Nanobody design against a maleylpyruvate isomerase family enzyme

The target is a mycothiol-dependent enzyme of the maleylpyruvate isomerase family, from Actinomycetota.

Target sequence: MNRADLQDAVADERMALADLLQTLTPEQLNTWSLCASWKVPAVAAHLTTLFNVSMPGMTVRIARNRFSFGRAVEQLTAELAQRPIEQIAEQLRANARNSKHPPTLPLAPLTDLIVHGEDIRRPLGLVREIPFERVSAAMEFVTGGRAVGFVPANRIRGLRFMATDGDGIWGSGQIVHGPALSLLLGALGRRVAFADLGGSVEVLSARLETKVARIA

Starting nanobody, numbered sequentially rather than by an antibody scheme: QVQLVESGGGSVQAGGSLRLSCAASGYTDSIFYDGWFRQAPGKEREGVAALNRFVGSAYYADSVKGRFTVSLDNAKNTVYLQMNSLKPEDTALYYCAAVNAFFMDTKPDDSFHYWGQGTQVTVSA

Folding the sequences together gives this model.
């Protein structure tokens, strides 16, 4: 995906999400997302972090949260989620074509929007048809070794993801097949996607259970 | 993916200095934050310093502020912790750690993603 196509794709995904957020009822806004501890507005607010925090500011936040990246993200997201949903949606819309990205990671904003967009849509029973080339770019990012902080490497190691809804194969090893979006969500730990997947999906499920047991 | 190797630990008398090194290899251009952590016997691991690789901003725990300095040599892919005016309470196993920009798992990770093996620092009274 070239830079112009990427900017257009990010703009499309930001606009689609902004439009969705403005249609949600109070009950829908009070729904838990696929992200642990986050309701729908918090996920939406998280997607605005690129527009609301500087890198020096994030460094201070990490340190002040006992040098924990996860706590810093939770605190920042909680602060941003205090805004009315209309302001969150407007910020996404105003920044639809903003090309800001984490240094060296130009595919991170698109991947973020697709995955966290589904973190909102799936619990609400809503469907967005995302162009295959966008999902394919996110899969290349997630499986390409640069996205280690986005997916634990041991989760996807030795797996070959094969799309059933387009021309896409990622990784190597035991085959997991299904719609590319469901492959993406499954690789990123969203158990709801496993129902759409076939082949060695039990390997993904077992790896998620092992991670939870070690943490406990 | 990313491998971190610490060096430069050792024994020193109170008031002395040491410089720790953390050499990174593999997919290091995905690293956004470096951290130094330490763990004294019988205590929980604690953060010492954090560094953003791209803007060079650094933050220090109150217990080391003004005495410790973190820096990065991009050409060598090495992060340094310069420790001055060392005190016996700085005695610990020191770890370097690294994390990239954002999470996409179902919840934020509480820790850094990559860790070195640790290097011992001992400060005699």
């Amino acid at each position: 995906m070239n830079r112009a196509d990427l900017q257009d794709a990010v703009a499309d995904e930001r606009m689609a999400l902004a439009d969705l957020l403005q249609t949600l009822t109070p009950e829908q806004l009070n729904t838990w997302s696929l992200c642990a501890s986050w309701k729908v507005p918090a996920v939406a607010a998280h997607l605005t972090t690129l527009f609301n925090v500087s890198m020096p500011g994030m460094t201070v936040r990490i340190a002040r949260n006992r040098f924990s990246f996860g706590r810093a993200v939770e605190q920042l997201t909680a602060e941003l989620a205090q805004r009315p949903i209309e302001q969150i949606a407007e910020q996404l819309r105003a920044n639809a074509r903003n090309s800001k990205h984490p240094p060296t990671l130009p595919l991170a904003p698109l991947t973020d929007l697709i995955v966290h967009g589904e973190d909102i849509r799936r619990p609400l029973g809503l469907v967005r048809e995302i162009p295959f080339e966008r999902v394919s770019a996110a899969m290349e990012f997630v499986t390409g070794g640069r996205a280690v902080g986005f997916v634990p490497a041991n989760r996807i190691r030795g797996l070959r993801f094969m799309a059933t809804d387009g021309d896409g194969i990622w990784g190597s090893g035991q085959i997991v097949h299904g719609p590319a979006l469901s492959l993406l969500l499954g690789a990123l730990g969203r158990r709801v996607a496993f129902a759409d997947l076939g082949g060695s999906v039990e390997v993904l499920s077992a790896r998620l259970e092992t991670k939870v047991a070690r943490i406990a | 993916q990313v491998q971190l190797v610490e060096s430069g630990g050792g024994s020193v008398q109170a008031g002395g200095s040491l410089r720790l090194s953390c050499a990174a290899s593999g997919y290091t251009d995905s690293i956004f934050y470096d951290g130094w952590f330490r763990q004294a016997p019988g205590k929980e691991r604690e953060g010492v310093a954090a560094l953003n690789r791209f803007v060079g901003s650094a933050y220090y725990a109150d217990s080391v502020k003004g005495r410790f300095t973190v820096s990065l040599d991009n050409a060598k892919n090495t992060v340094y912790l310069q420790m001055n005016s060392l005190k016996p309470e700085d005695t610990a196993l020191y770890y370097c750690a690294a994390v990239n920009a954002f999470f996409m798992d179902t919840k934020p990770d509480d820790s850094f993603h990559y860790w070195g093996q640790g290097t011992q620092v001992t400060v005699s009274a």

All structures and binding effects described here are predicted by computation, not measured in a laboratory.

Step 1. F54Y/F103L/M104S changes three hydrophobic binder residues. F54 in CDR2 rests on target M55, P103 and T104. In CDR3, F103 meets target W38 and H46, while M104 touches target T111, D112, F150 and L188 and makes a backbone hydrogen bond to R190. Swapping these in is predicted to leave a much weaker binder. No reliable pose emerges. Lost hydrophobic bulk is a plausible cause, but no single mutation can be blamed.

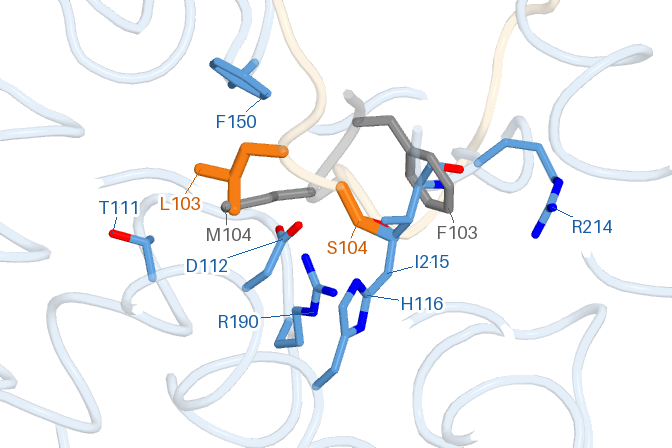
Binder mutations M104S/F103L, with old side chains in gray, new ones in orange and target residues, including T111, D112, F150 and R190, in blue. In every panel, a dashed line is a polar contact in that particular model; only those that persist from model to model count as bonds in the text.

Step 2. S30T/A50R/D105S spans all three CDRs. Binder S30 has no lasting contact, A50 lies against target F67, and D105 forms a salt bridge with target R155. In the model, the combination badly hurts binding. The binder's placement becomes uncertain, perhaps because a long, charged arginine fits poorly where alanine meets an aromatic ring, though the other mutations may contribute.

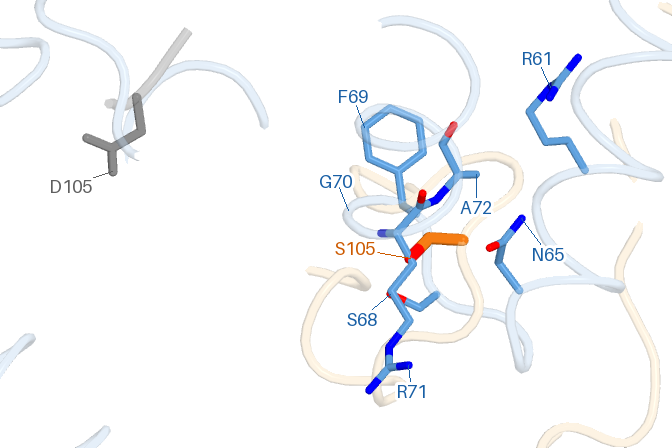
D105S, with the variant laid onto the parent's pose, near target residues including R61, S68, F69 and R71.

Step 3. D105Y replaces only the CDR3 aspartate paired with target R155. The prediction: a worse binder. There is no dependable pose to inspect. Tyrosine removes the charge and adds a large ring, and the ring may be hard to accommodate in this part of the loop.

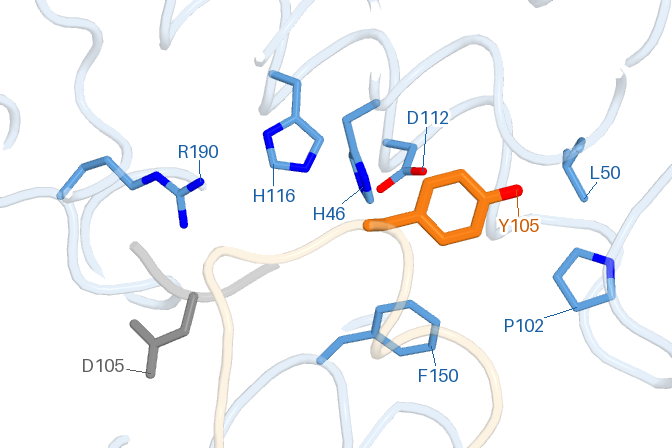
D105Y, with the variant laid onto the parent's pose, near target residues including D112, H116, F150 and R190.

Step 4. Y33G/V55E/D109G alters binder Y33, which lies on target M58, T59 and I62, binder V55, which touches target M55 and P56, and binder D109, whose backbone bonds to that of target G70. Here the mutations lower predicted binding. The model cannot place the variant with confidence. Removing a ring and adding a charge along a largely nonpolar helix could both be costly.

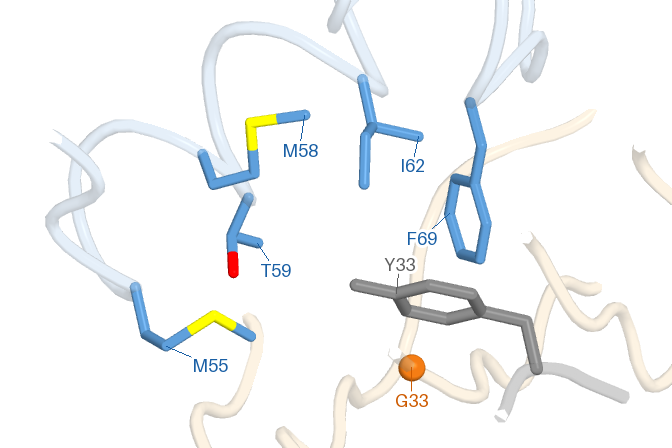
Y33G beside target M55, M58, T59, I62 and F69.

Step 5. F102L/F103Y/Y114R changes three CDR3 aromatics. F102 sits against target P102 and F150, F103 against target W38 and H46, and Y114 against target V148. Predicted affinity for this variant goes down sharply. With no trustworthy pose, contacts cannot show which mutation matters. The starting design remains the parent sequence.

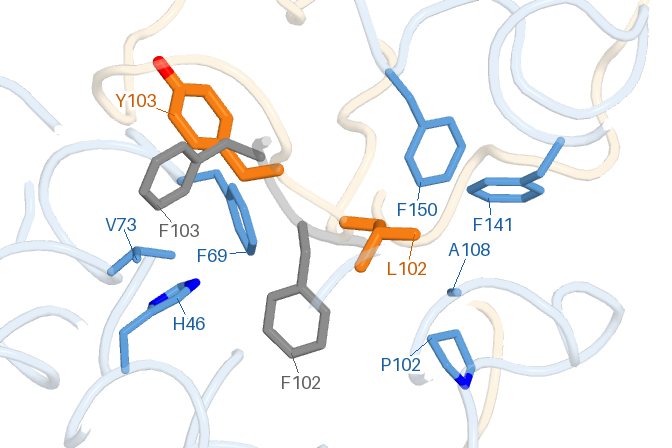
F102L/F103Y among target residues including H46, F69, P102 and F150.

Step 6. S111D puts an acidic side chain at a CDR3 position with no persistent target contact. Relative to the parent sequence, it makes the predicted interaction stronger, and it is carried forward. D111 only grazes target S68, so direct contacts do not explain the gain.

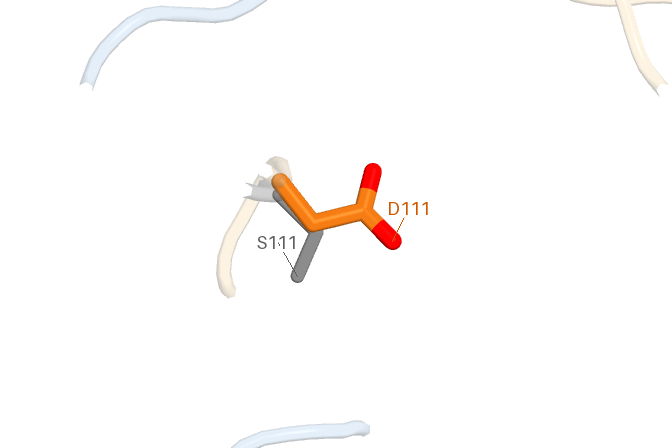
S111D, with no target residue close enough to draw.

Step 7. Y33R/Y59L/P108R affects binder Y33, on target M58, T59 and I62, binder Y59, on target V60 and A63, and binder P108, on target G70 and E74. Swapping in all three is expected to leave a far weaker binder. No convincing pose is found. The two arginines may be poor substitutes for rings lying against helices, although their effects are not isolated.

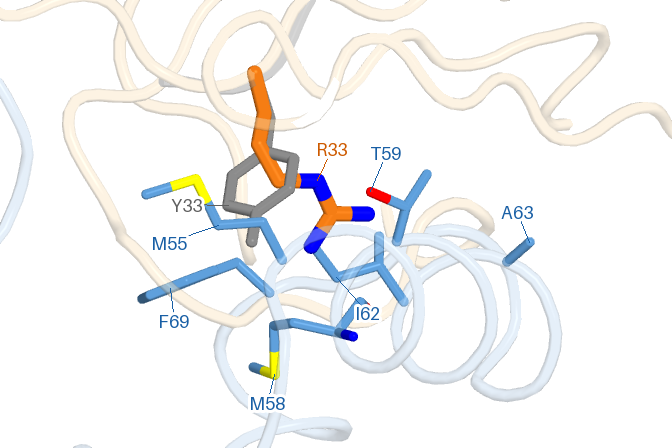
Y33R, with the variant laid onto the parent's pose, near target residues including M58, T59 and I62.

Step 8. T106R changes a CDR3 threonine that touches target R190 and shares a backbone hydrogen bond with target A36. It is predicted to hurt binding severely, and the binding pose is unresolved. Arginine could in principle keep the backbone bond, so its length, or its positive charge near target R190, is the likelier problem.

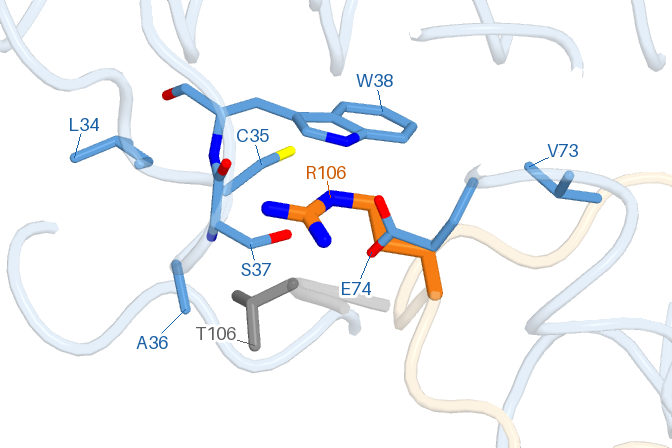
T106R, with the variant laid onto the parent's pose, near target residues including A36, S37, W38 and E74.

Step 9. F103M replaces the CDR3 ring that contacts target W38, H46 and V73 in the parent sequence. The computed result: a much worse binder. M103 merely brushes target F69, and binder N52, M104 and H113 lose their contacts with target M55, A108 and G149, respectively. Hydrophobicity alone seems insufficient here, and a flat, rigid ring may help seat the loop.

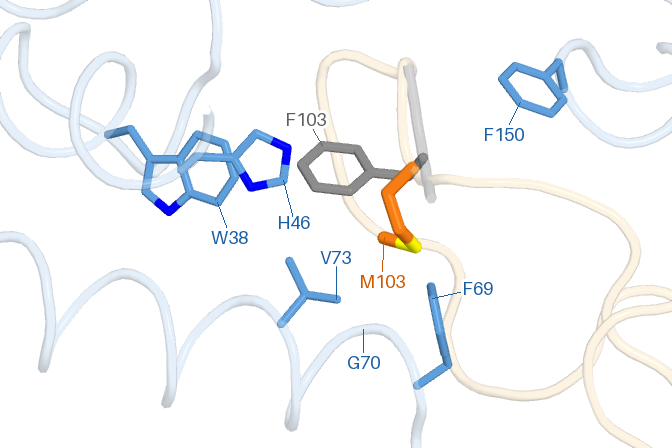
F103M with target residues including W38, H46, F69 and V73.

Step 10. P108L exchanges the CDR3 proline lying against target G70 and E74 for leucine. Here the mutation lowers modelled binding. L108 scarcely reaches target G70. Binder A101 and D111 gain contact with target F69, but binder V99 loses it, and binder F103 leaves target W38 and H46. Proline's restricted backbone probably helps hold CDR3 in shape.

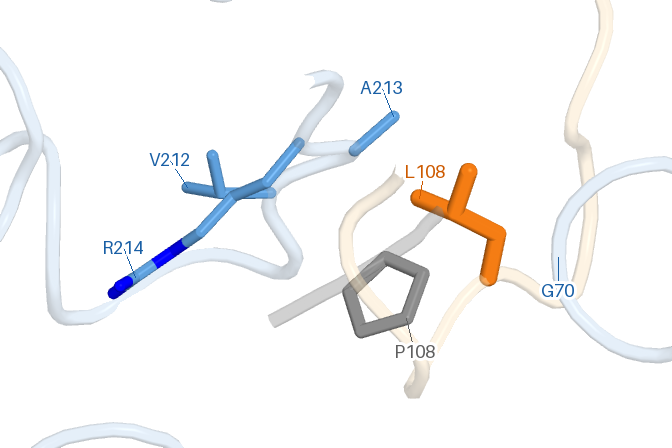
P108L, with the old binder laid onto the new pose, near target G70, V212, A213 and R214.

Step 11. N52D turns the CDR2 amide that touches target M55 into a carboxylate of similar size. Predicted affinity goes up, and N52D joins S111D in the parent sequence. D52 still touches target M55. Binder Y33, K107 and P108 gain contacts with target M55, A36 and V73, respectively, while others disappear, including the hydrogen bond from binder S57 to target T59. A small resettling of the interface may be responsible, as the new charge has no evident partner.

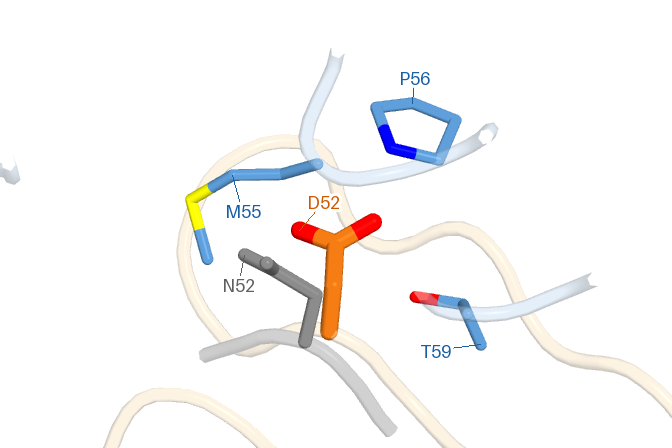
N52D beside target M55, P56 and T59.

Step 12. F112W enlarges a CDR3 aromatic resting on target I62. Relative to the parent sequence, the predicted interaction is about as strong, and the mutation is not kept. W112 stays on target I62, hydrogen bonds to the backbone of target F67 and makes a backbone hydrogen bond to target R214. Binder P108 gains target W38, while binder F54 loses target T104. The added bonds may do little more than replace bonds to water.

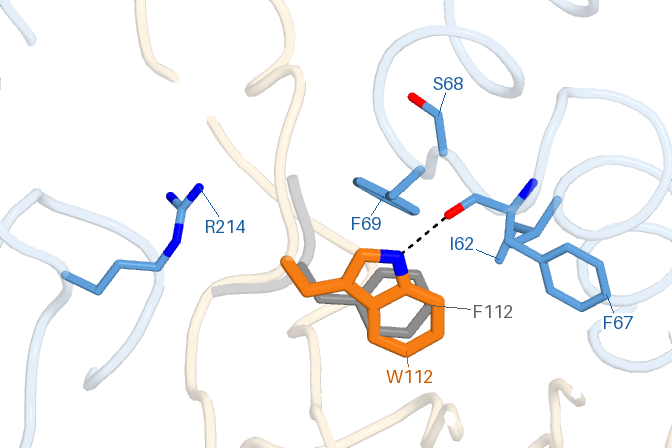
F112W with target I62, F67, S68, F69 and R214.

Step 13. N100S/F102Y/D105G lies within CDR3. N100 lightly touches target F69, G149 and F150, and F102 contacts target P102, A108, D112 and F150. D105 forms salt bridges with target R155 and K211 and a backbone hydrogen bond to R190. Swapping these in is predicted to leave a stronger binder, and all three are carried forward. The pose shifts. Binder S100 meets target V148 and bonds backbone to backbone with G149, Y102 lies on target M55, P102 and P103, and G105 makes backbone hydrogen bonds to target D112 and H116. Binder F103 trades target W38 for T49. The salt bridges are evidently dispensable in this combination. Glycine may allow a close approach that tyrosine could not in step 3, but the credit belongs to the set.

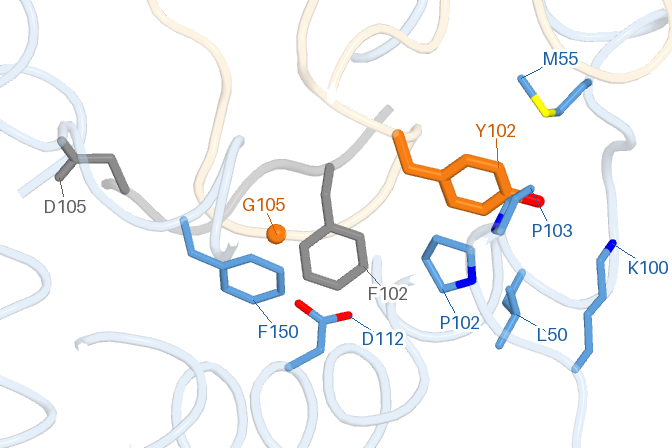
F102Y/D105G with target residues including M55, P102, P103, D112 and F150.

Step 14. F32W enlarges the CDR1 ring nestled among target M55, P102, P103 and L105. The computation indicates that it greatly hurts binding. The pose shifts, and W32 retains only target M55. Binder Y33 and D52 both lose that methionine, despite gains elsewhere such as a hydrogen bond from D52 to target T59. The indole is probably too large for the space phenylalanine fills.

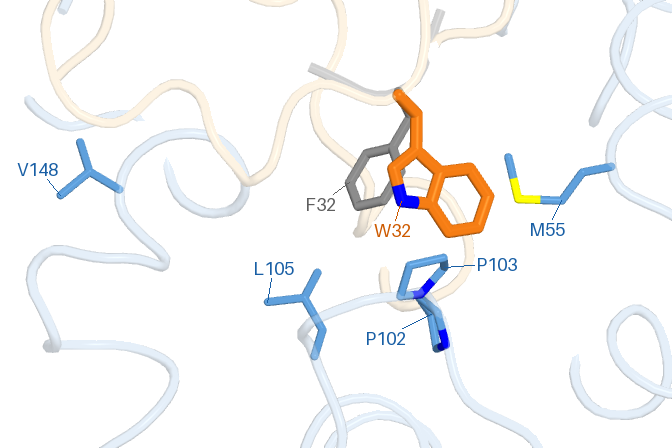
F32W with target M55, P102, P103, L105 and V148.

Step 15. S57H replaces a CDR2 serine that touches target P56. The prediction: essentially no change in binding, so the parent sequence stands. H57 touches the same proline, while the backbone bond between binder S100 and target G149 is lost. The larger side chain appears to be tolerated without finding a new partner.

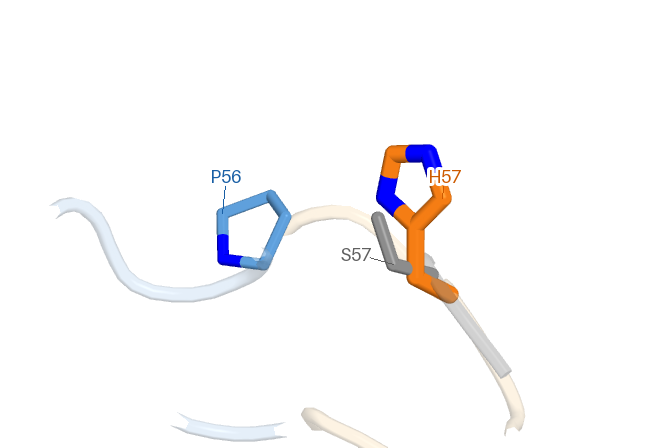
S57H beside target P56.

The best design overall is the one from step 13, carrying N52D/N100S/F102Y/D105G/S111D. It is predicted to bind far better than the starting nanobody, and its interface is modelled with confidence.

Final sequence: QVQLVESGGGSVQAGGSLRLSCAASGYTDSIFYDGWFRQAPGKEREGVAALDRFVGSAYYADSVKGRFTVSLDNAKNTVYLQMNSLKPEDTALYYCAAVSAYFMGTKPDDDFHYWGQGTQVTVSA

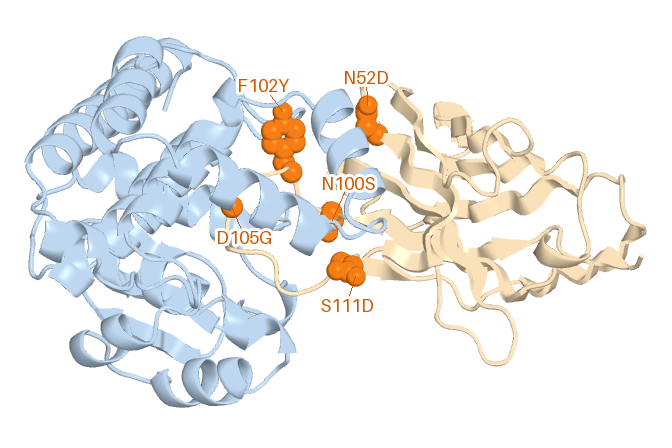
The final complex, with the target in pale blue, the binder in pale orange and side chains that differ from the start as orange spheres.

The predictions favor a binder that covers the target's nonpolar surface with aromatic rings of the right size. Binder F32, F54 and Y102 gather around target M55 and P103, while binder Y33 and F103 meet target M55 and M58. Single mutations support phenylalanine over tryptophan at binder position 32 and over methionine at 103. Binder M104 adds hydrophobic contact with target L50, A108 and P109, though it, Y33 and F54 are mutated only in combinations.

In CDR3, the predictions favor proline at 108 and the set S100/Y102/G105, whose small residues make backbone hydrogen bonds with target G149, D112 and H116. They also favor aspartate at binder positions 52 and 111, although neither forms a salt bridge with the target. Histidine at 57 and tryptophan at 112 are tolerated without predicted benefit. The changes to avoid are tyrosine at 105, arginine at 106 and, less certainly, combinations that strip hydrophobic side chains from the interface or put charges at binder positions 33, 50 and 55.